Mutating a nanobody against a DUF4248 domain-containing protein

The target was a DUF4248 domain-containing protein from Spirosoma arboris, possibly a single domain of it: MALYKYRACFMTDIAKRAGYNDVTLFQCCLTPDDWIEMIKLGWVPYRKKMNPPVVQYLMDKFVPGYDH

The starting nanobody, numbered sequentially along its chain, was: QVQLQESGGGLVQAGGSLRLSCAASGRTSSINAMGWFRQAPGKEREFVATIIWSVGITYYTDSVKGRFTISRDNAKNTVYLQMNSLKPDDTAVYYCAALDGSITTGSGDDDVDYWGQGTQVTVSS

Computed backbone of the complex, before any changes:
């Protein structure tokens, strides 16, 4: 059982929490290393819903201090 | 409101090469990935390759790694699939696929928002 702070969600959910109305603007903030790390953490590029490890990675980087 | 136009399919002998093209038109600004799926007769459609549009990072199904290369032309909104060392098992209809990052629906094994019409690839022995 994986014990992650965040459940699976979409990139648009993270973008909104980071203060973006447009997910494409948020995605422009991701570096190539971020995309590689997401894949290493188990994200599959043809799926939109991101697994908890990926969500935690992005939330920790772009939305520090977020509390559910 | 995205249309995908595929080309480049055909008949080729085993060991040969083909290059598929897929041009995207319409409202493409929110497309965050493009790629290819294929469907052989009597089988379910399966993933082949994707490219993350903004950064050019690629991802392949295991059976095509080292033989197929996905690439893009940003100016033409076009994705390519270079298929080398083709095998009879590669025979299928190849579908171009695009993912719209602004669309949050989907819960299956793939979340493709737009499909092309398909192009037939036949690899003879």
């Amino acid at each position: 059982m994986a014990l992650y702070k965040y459940r699976a969600c979409f990139m648009t959910d993270i973008a909104k929490r980071a203060g973006y109305n447009d997910v494409t603007l948020f995605q422009c903030c991701l570096t190539p290393d971020d995309w590689i790390e997401m894949i290493k953490l188990g994200w599959v590029p043809y799926r939109k819903k991101m697994n908890p490890p990926v969500v935690q990675y992005l939330m920790d980087k772009f939305v520090p201090g977020y509390d559910h | 409101q995205v249309q995908l136009q595929e080309s480049g399919g055909g008949l080729v002998q085993a060991g040969g090469s083909l290059r598929l093209s897929c041009a995207a038109s319409g409202r493409t600004s929110s497309i965050n990935a493009m790629g290819w799926f294929r469907q052989a007769p009597g089988k379910e459609r399966e993933f082949v390759a994707t490219i993350i549009w903004s950064v050019g990072i690629t991802y392949y199904t295991d059976s095509v790694k080292g033989r197929f290369t996905i690439s893009r032309d940003n100016a033409k909104n076009t994705v390519y699939l270079q298929m080398n060392s083709l095998k009879p098992d590669d025979t299928a209809v190849y579908y171009c696929a695009a993912l719209d990052g602004s669309i949050t629906t989907g819960s299956g094994d793939d979340d493709v928002d737009y499909w092309g019409q398909g192009t037939q690839v036949t690899v003879s022995s």

All structures and changes in binding described here were computed, and none was checked by experiment.

The first step made T105A/D113E in the binder's CDR3, where T105 had grazed target K48 and D113 had formed a salt bridge with it. The result was a large predicted loss against the parent, the leading design at any given step. No reliable pose emerged. Glutamate keeps the charge but reaches farther, which may have spoiled the bridge, though T105A could also have been responsible.

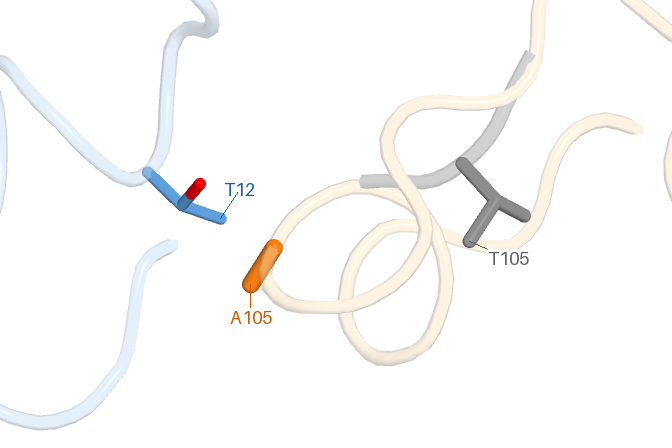
T105A near target T12, with the variant overlaid on the parent's pose (old side chain gray, new one orange, target residues blue). Throughout, dashed lines are the polar contacts of just the one model drawn; the text goes by what most predictions agree on, which may be fewer bonds.

V55F/D100G altered a CDR2 valine resting on target P32 and W35 and a CDR3 aspartate whose backbone hydrogen-bonded to target K48. The calculation strongly disfavored the pair and could not place the binder with confidence. Added bulk at 55 or a looser backbone at 100 might explain this.

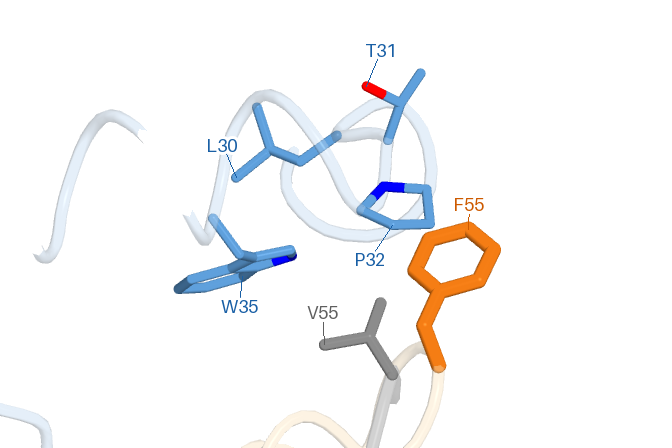
V55F with target L30, T31, P32 and W35.

I52L/I57M replaced two CDR2 isoleucines, I52 lying against target W35 and W43, and I57 against P32, W35 and I36. The variant ranked worse and had no dependable pose. Both replacements are hydrophobic, so side-chain shape probably mattered on this patch.

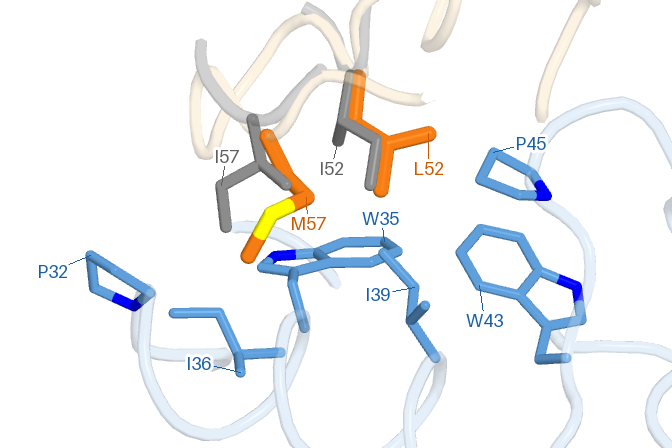
I52L/I57M overlaid on the parent's pose, with target P32, W35, I36, I39, W43 and P45.

I52V/V55T changed two binder residues that shared target W35. A large predicted loss followed, and the pose was again uncertain. Removing a carbon at 52 and introducing a hydroxyl at 55 may have left the tryptophan with too little nonpolar cover.

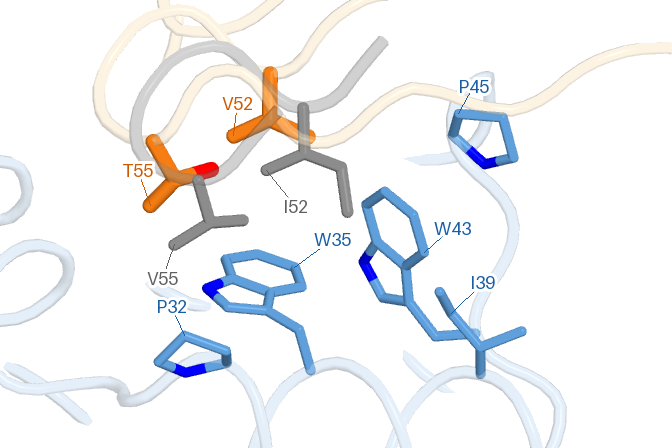
I52V/V55T with target P32, W35, I39, W43 and P45.

N32A shortened a CDR1 asparagine that only brushed target Q27. The ranking was essentially unchanged, and the parent stayed. Alanine made no lasting contact, suggesting that the asparagine had contributed little.

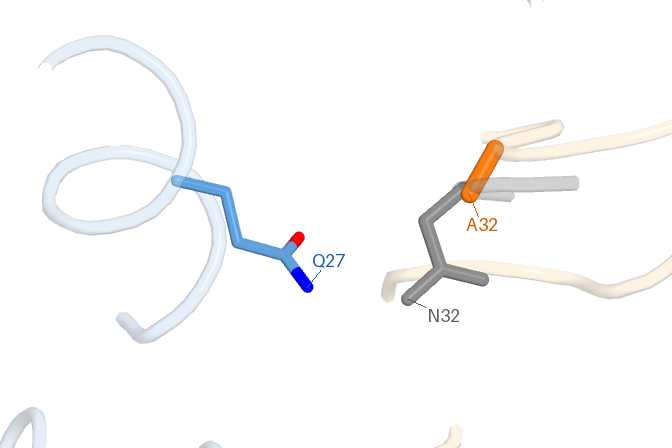
N32A with target Q27.

D111T removed a CDR3 aspartate that lay against target R47 and K48, hydrogen-bonded to the K48 backbone, and paired its own backbone with that of Y46. The calculation disfavored it and gave no trustworthy pose. Threonine lacks the carboxylate, which probably helped anchor CDR3 on this basic loop.

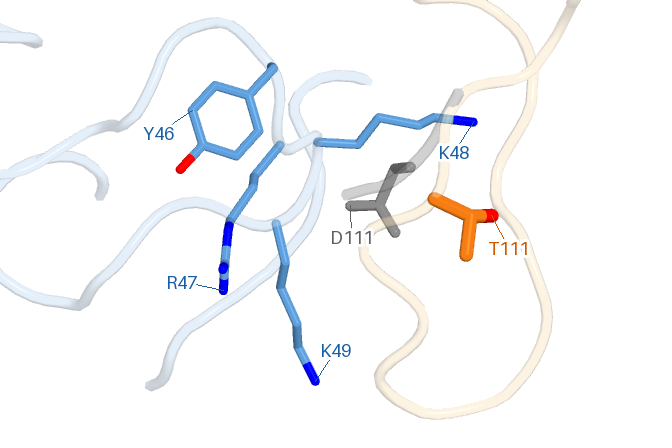
D111T with target Y46, R47, K48 and K49.

A33L/T50W enlarged a CDR1 alanine that skimmed target P45 and a CDR2 threonine that sat against Y46. This gave a predicted gain and became the parent. L33 reached target W43, while W50 covered P45 and Y46. Binder N32 gained a hydrogen bond to target Q27 and binder L99 met K48, although contacts with target V44 and F10 lapsed. Burying more nonpolar surface probably helped, but neither mutation was tested alone.

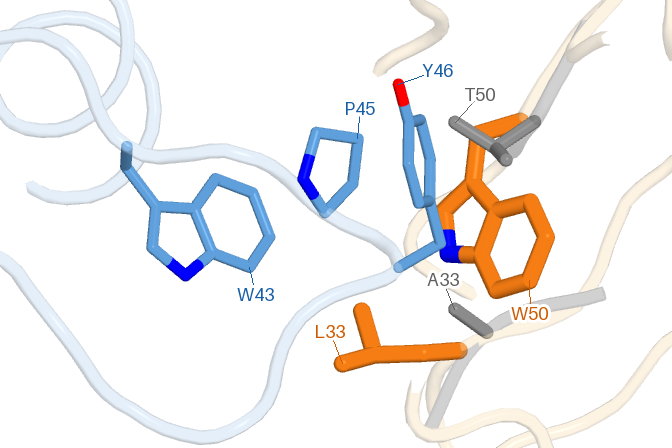
A33L/T50W with target W43, P45 and Y46.

I57F/Y59P changed CDR2 residues that touched target P32 and I36 (from I57) and I39 and P45 (from Y59). It ranked far worse, with no settled pose. Proline removes the aromatic ring and can distort a strand, and phenylalanine may have crowded the target helix.

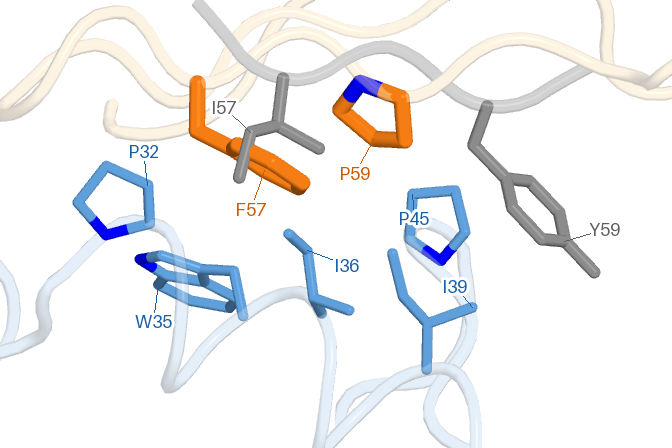
I57F/Y59P with target P32, W35, I36, I39 and P45.

W50V/I103D replaced the binder tryptophan covering target P45 and Y46, along with a CDR3 isoleucine whose backbone hydrogen-bonded to K48. Predicted binding held about level, so the parent was retained. V50 touched only P45, binder L33 also reached that proline, and D103 kept the backbone bond. The large ring at 50 appeared dispensable.

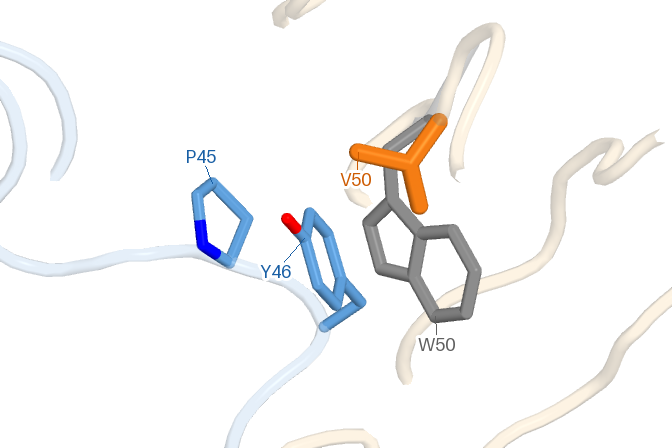
W50V with target P45 and Y46.

W50T/D110Y returned position 50, still over target P45 and Y46, to threonine and replaced a CDR3 aspartate in slight contact with Y46 and R47. The calculation favored this variant, which was carried forward. T50 kept both contacts and hydrogen-bonded to Y46, as did the backbone of binder G35, while binder L33 spread onto P45 and Y46. Binder I57 lost target I36, and binder D100 lost its bond to K48. Y110 only grazed P45 and Y46. A better fit around Y46 was a plausible cause, though the two mutations' shares were unresolved.

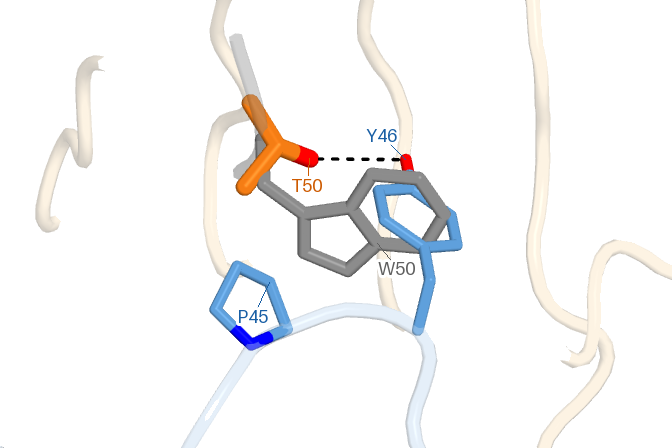
W50T with target P45 and Y46.

I52M/V55F revisited the CDR2 residues touching target W35 and W43 (from I52) and P32 and W35 (from V55). The pair ranked worse. M52 retained both tryptophans and F55 added target L30 and T31, but binder I57 lost P32, binder F47 lost P45, and the bond from binder N32 to Q27 disappeared. The larger ring may have gained its contacts at its neighbors' expense.

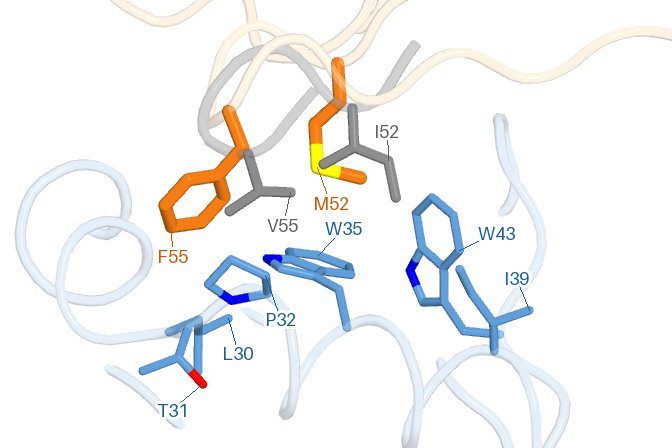
I52M/V55F with target L30, T31, P32, W35, I39 and W43.

I52M/A98M combined the same replacement beside target W35 and W43 with mutation of a CDR3 alanine at the edge of Y46. The predicted loss was large. M52 still met both tryptophans and M98 had no steady partner on the target, so the contacts did not explain the drop.

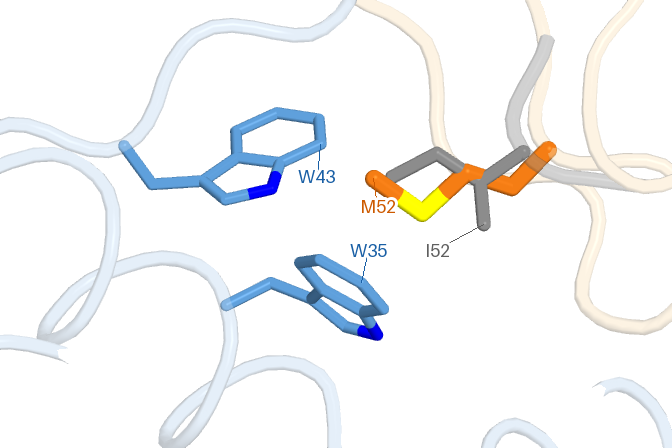
I52M with target W35 and W43, the old binder overlaid on the new pose.

I103L/G106K altered CDR3, where the I103 backbone bonded to target K48 and G106 lightly touched F10 and K48. It ranked about even with the parent and was not adopted. L103 preserved the bond, as D103 had, consistent with a role that depended little on the side chain. K106 made no persistent contact.

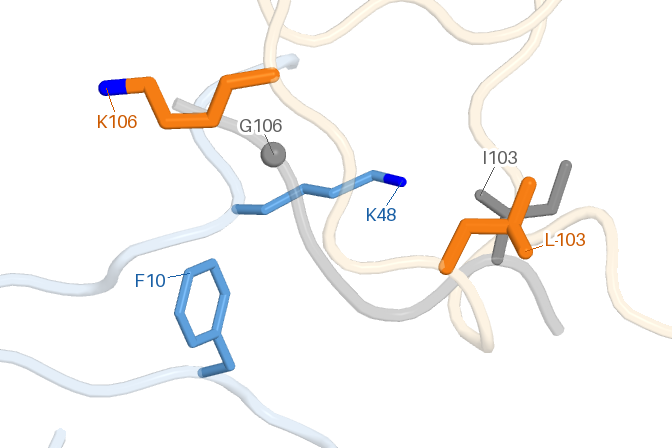
I103L/G106K with target F10 and K48.

Y59K/D100A removed the binder tyrosine lying on target I39 and P45 and an aspartate now only marginally touching K48. The calculation strongly disfavored it. K59 kept only P45, A100 had no stable contact, and binder A97 lost its backbone bond to Y46. Lysine probably covered I39 poorly, although D100 may also have helped shape CDR3.

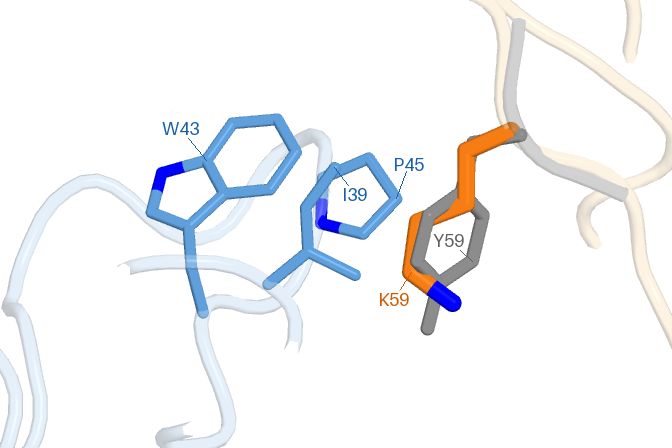
Y59K with target I39, W43 and P45.

L33D put a charge in place of the CDR1 leucine nestled against target W43, P45 and Y46. On its own it produced a large predicted loss. Aspartate retained only Y46, and a carboxylate is likely costly to bury among these rings.

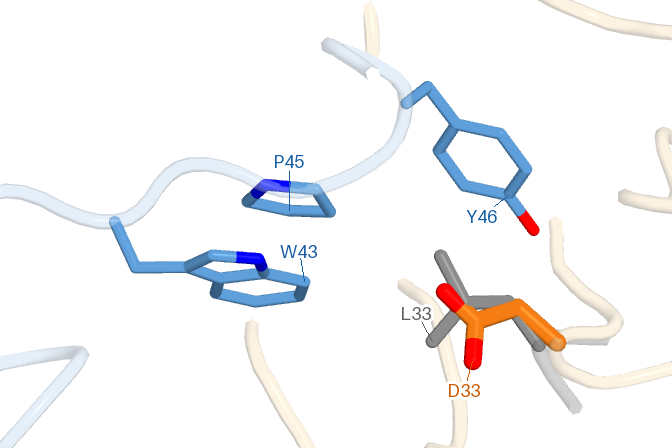
L33D with target W43, P45 and Y46.

D109E lengthened a CDR3 aspartate that had begun in a salt bridge with target R47 but now just skirted Y46 and R47. There was no appreciable predicted change, and the parent stood. Glutamate's contacts were equally slight, as might be expected at a peripheral position.

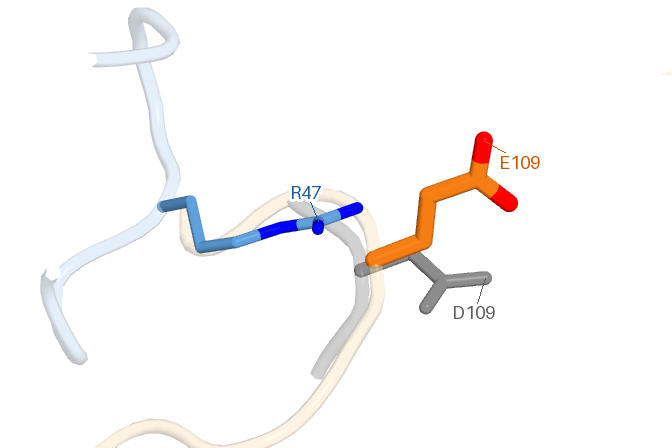
D109E with target R47.

N32L replaced the CDR1 asparagine that hydrogen-bonded to target Q27. It ranked better and took over as parent. Leucine settled against target W35, and Q27 found another partner in the backbone of binder G101. The gain probably came from a nonpolar contact that alanine, tried on an earlier parent, had been too short to make.

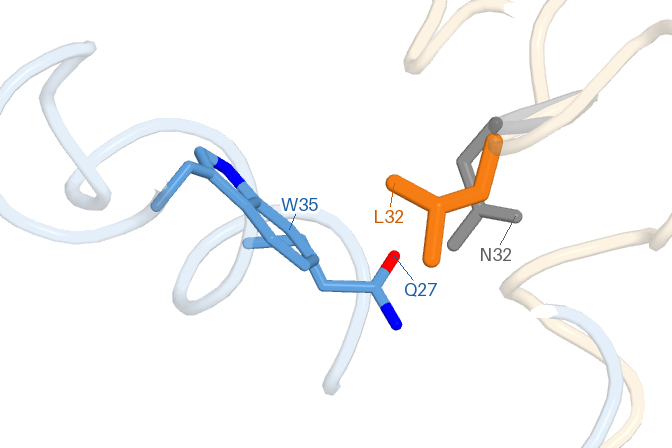
N32L with target Q27 and W35.

I52W/A97I enlarged the binder isoleucine beside target W35 and W43 and a CDR3 alanine that touched Y46 and bonded to it through the backbone. The variant ranked far worse and yielded no credible pose. Either larger side chain may have overfilled a close-fitting site.

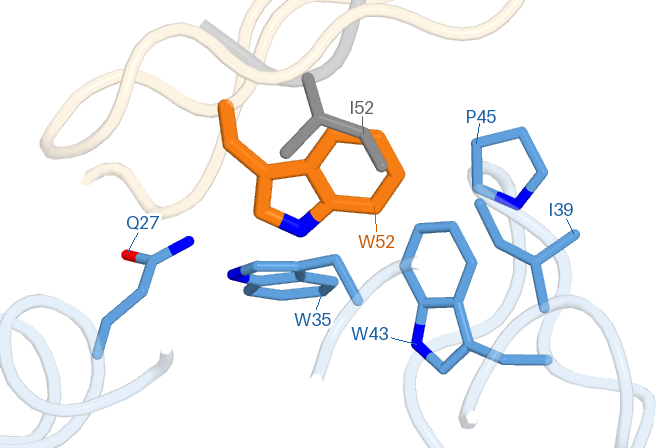
I52W with target Q27, W35, I39, W43 and P45.

The best design carried N32L/A33L/D110Y and ranked far better than the start, with a confidently predicted interface: QVQLQESGGGLVQAGGSLRLSCAASGRTSSILLMGWFRQAPGKEREFVATIIWSVGITYYTDSVKGRFTISRDNAKNTVYLQMNSLKPDDTAVYYCAALDGSITTGSGDYDVDYWGQGTQVTVSS

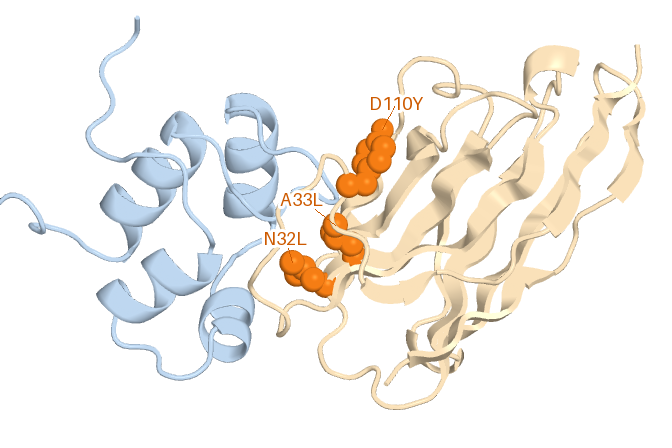
The final complex, with the target pale blue, the binder pale orange and side chains that differ from the start as orange spheres.

The predictions favored a binder that covered the target's W35, W43 and P45 with medium-sized hydrophobic side chains. Leucines at binder positions 32 and 33 had the clearest support, and a charge at 33 was strongly disfavored. Binder I52, V55, I57 and Y59 extended this cover to target P32 and I39. Every variant that altered them ranked worse, though always with two mutations at once.

Target Y46 was the center of the modelled site, surrounded by binder L33, F37, F47, T50, A97, L99 and V112 and hydrogen-bonded by T50 and the backbones of G35, A97 and D111. A small side chain sufficed at 50. Target K48 was held by binder D111 and D113, and the calculation supported keeping both aspartates, most directly D111. Binder positions 103, 106 and 109 tolerated the replacements tried, while Y110 arrived with a predicted gain but made little contact. The changes to avoid, on these predictions, were polar groups on the hydrophobic patch, loss of the carboxylate at 111 and, less certainly, replacement of D100 or extra bulk at 52, 55, 57, 97 and 98.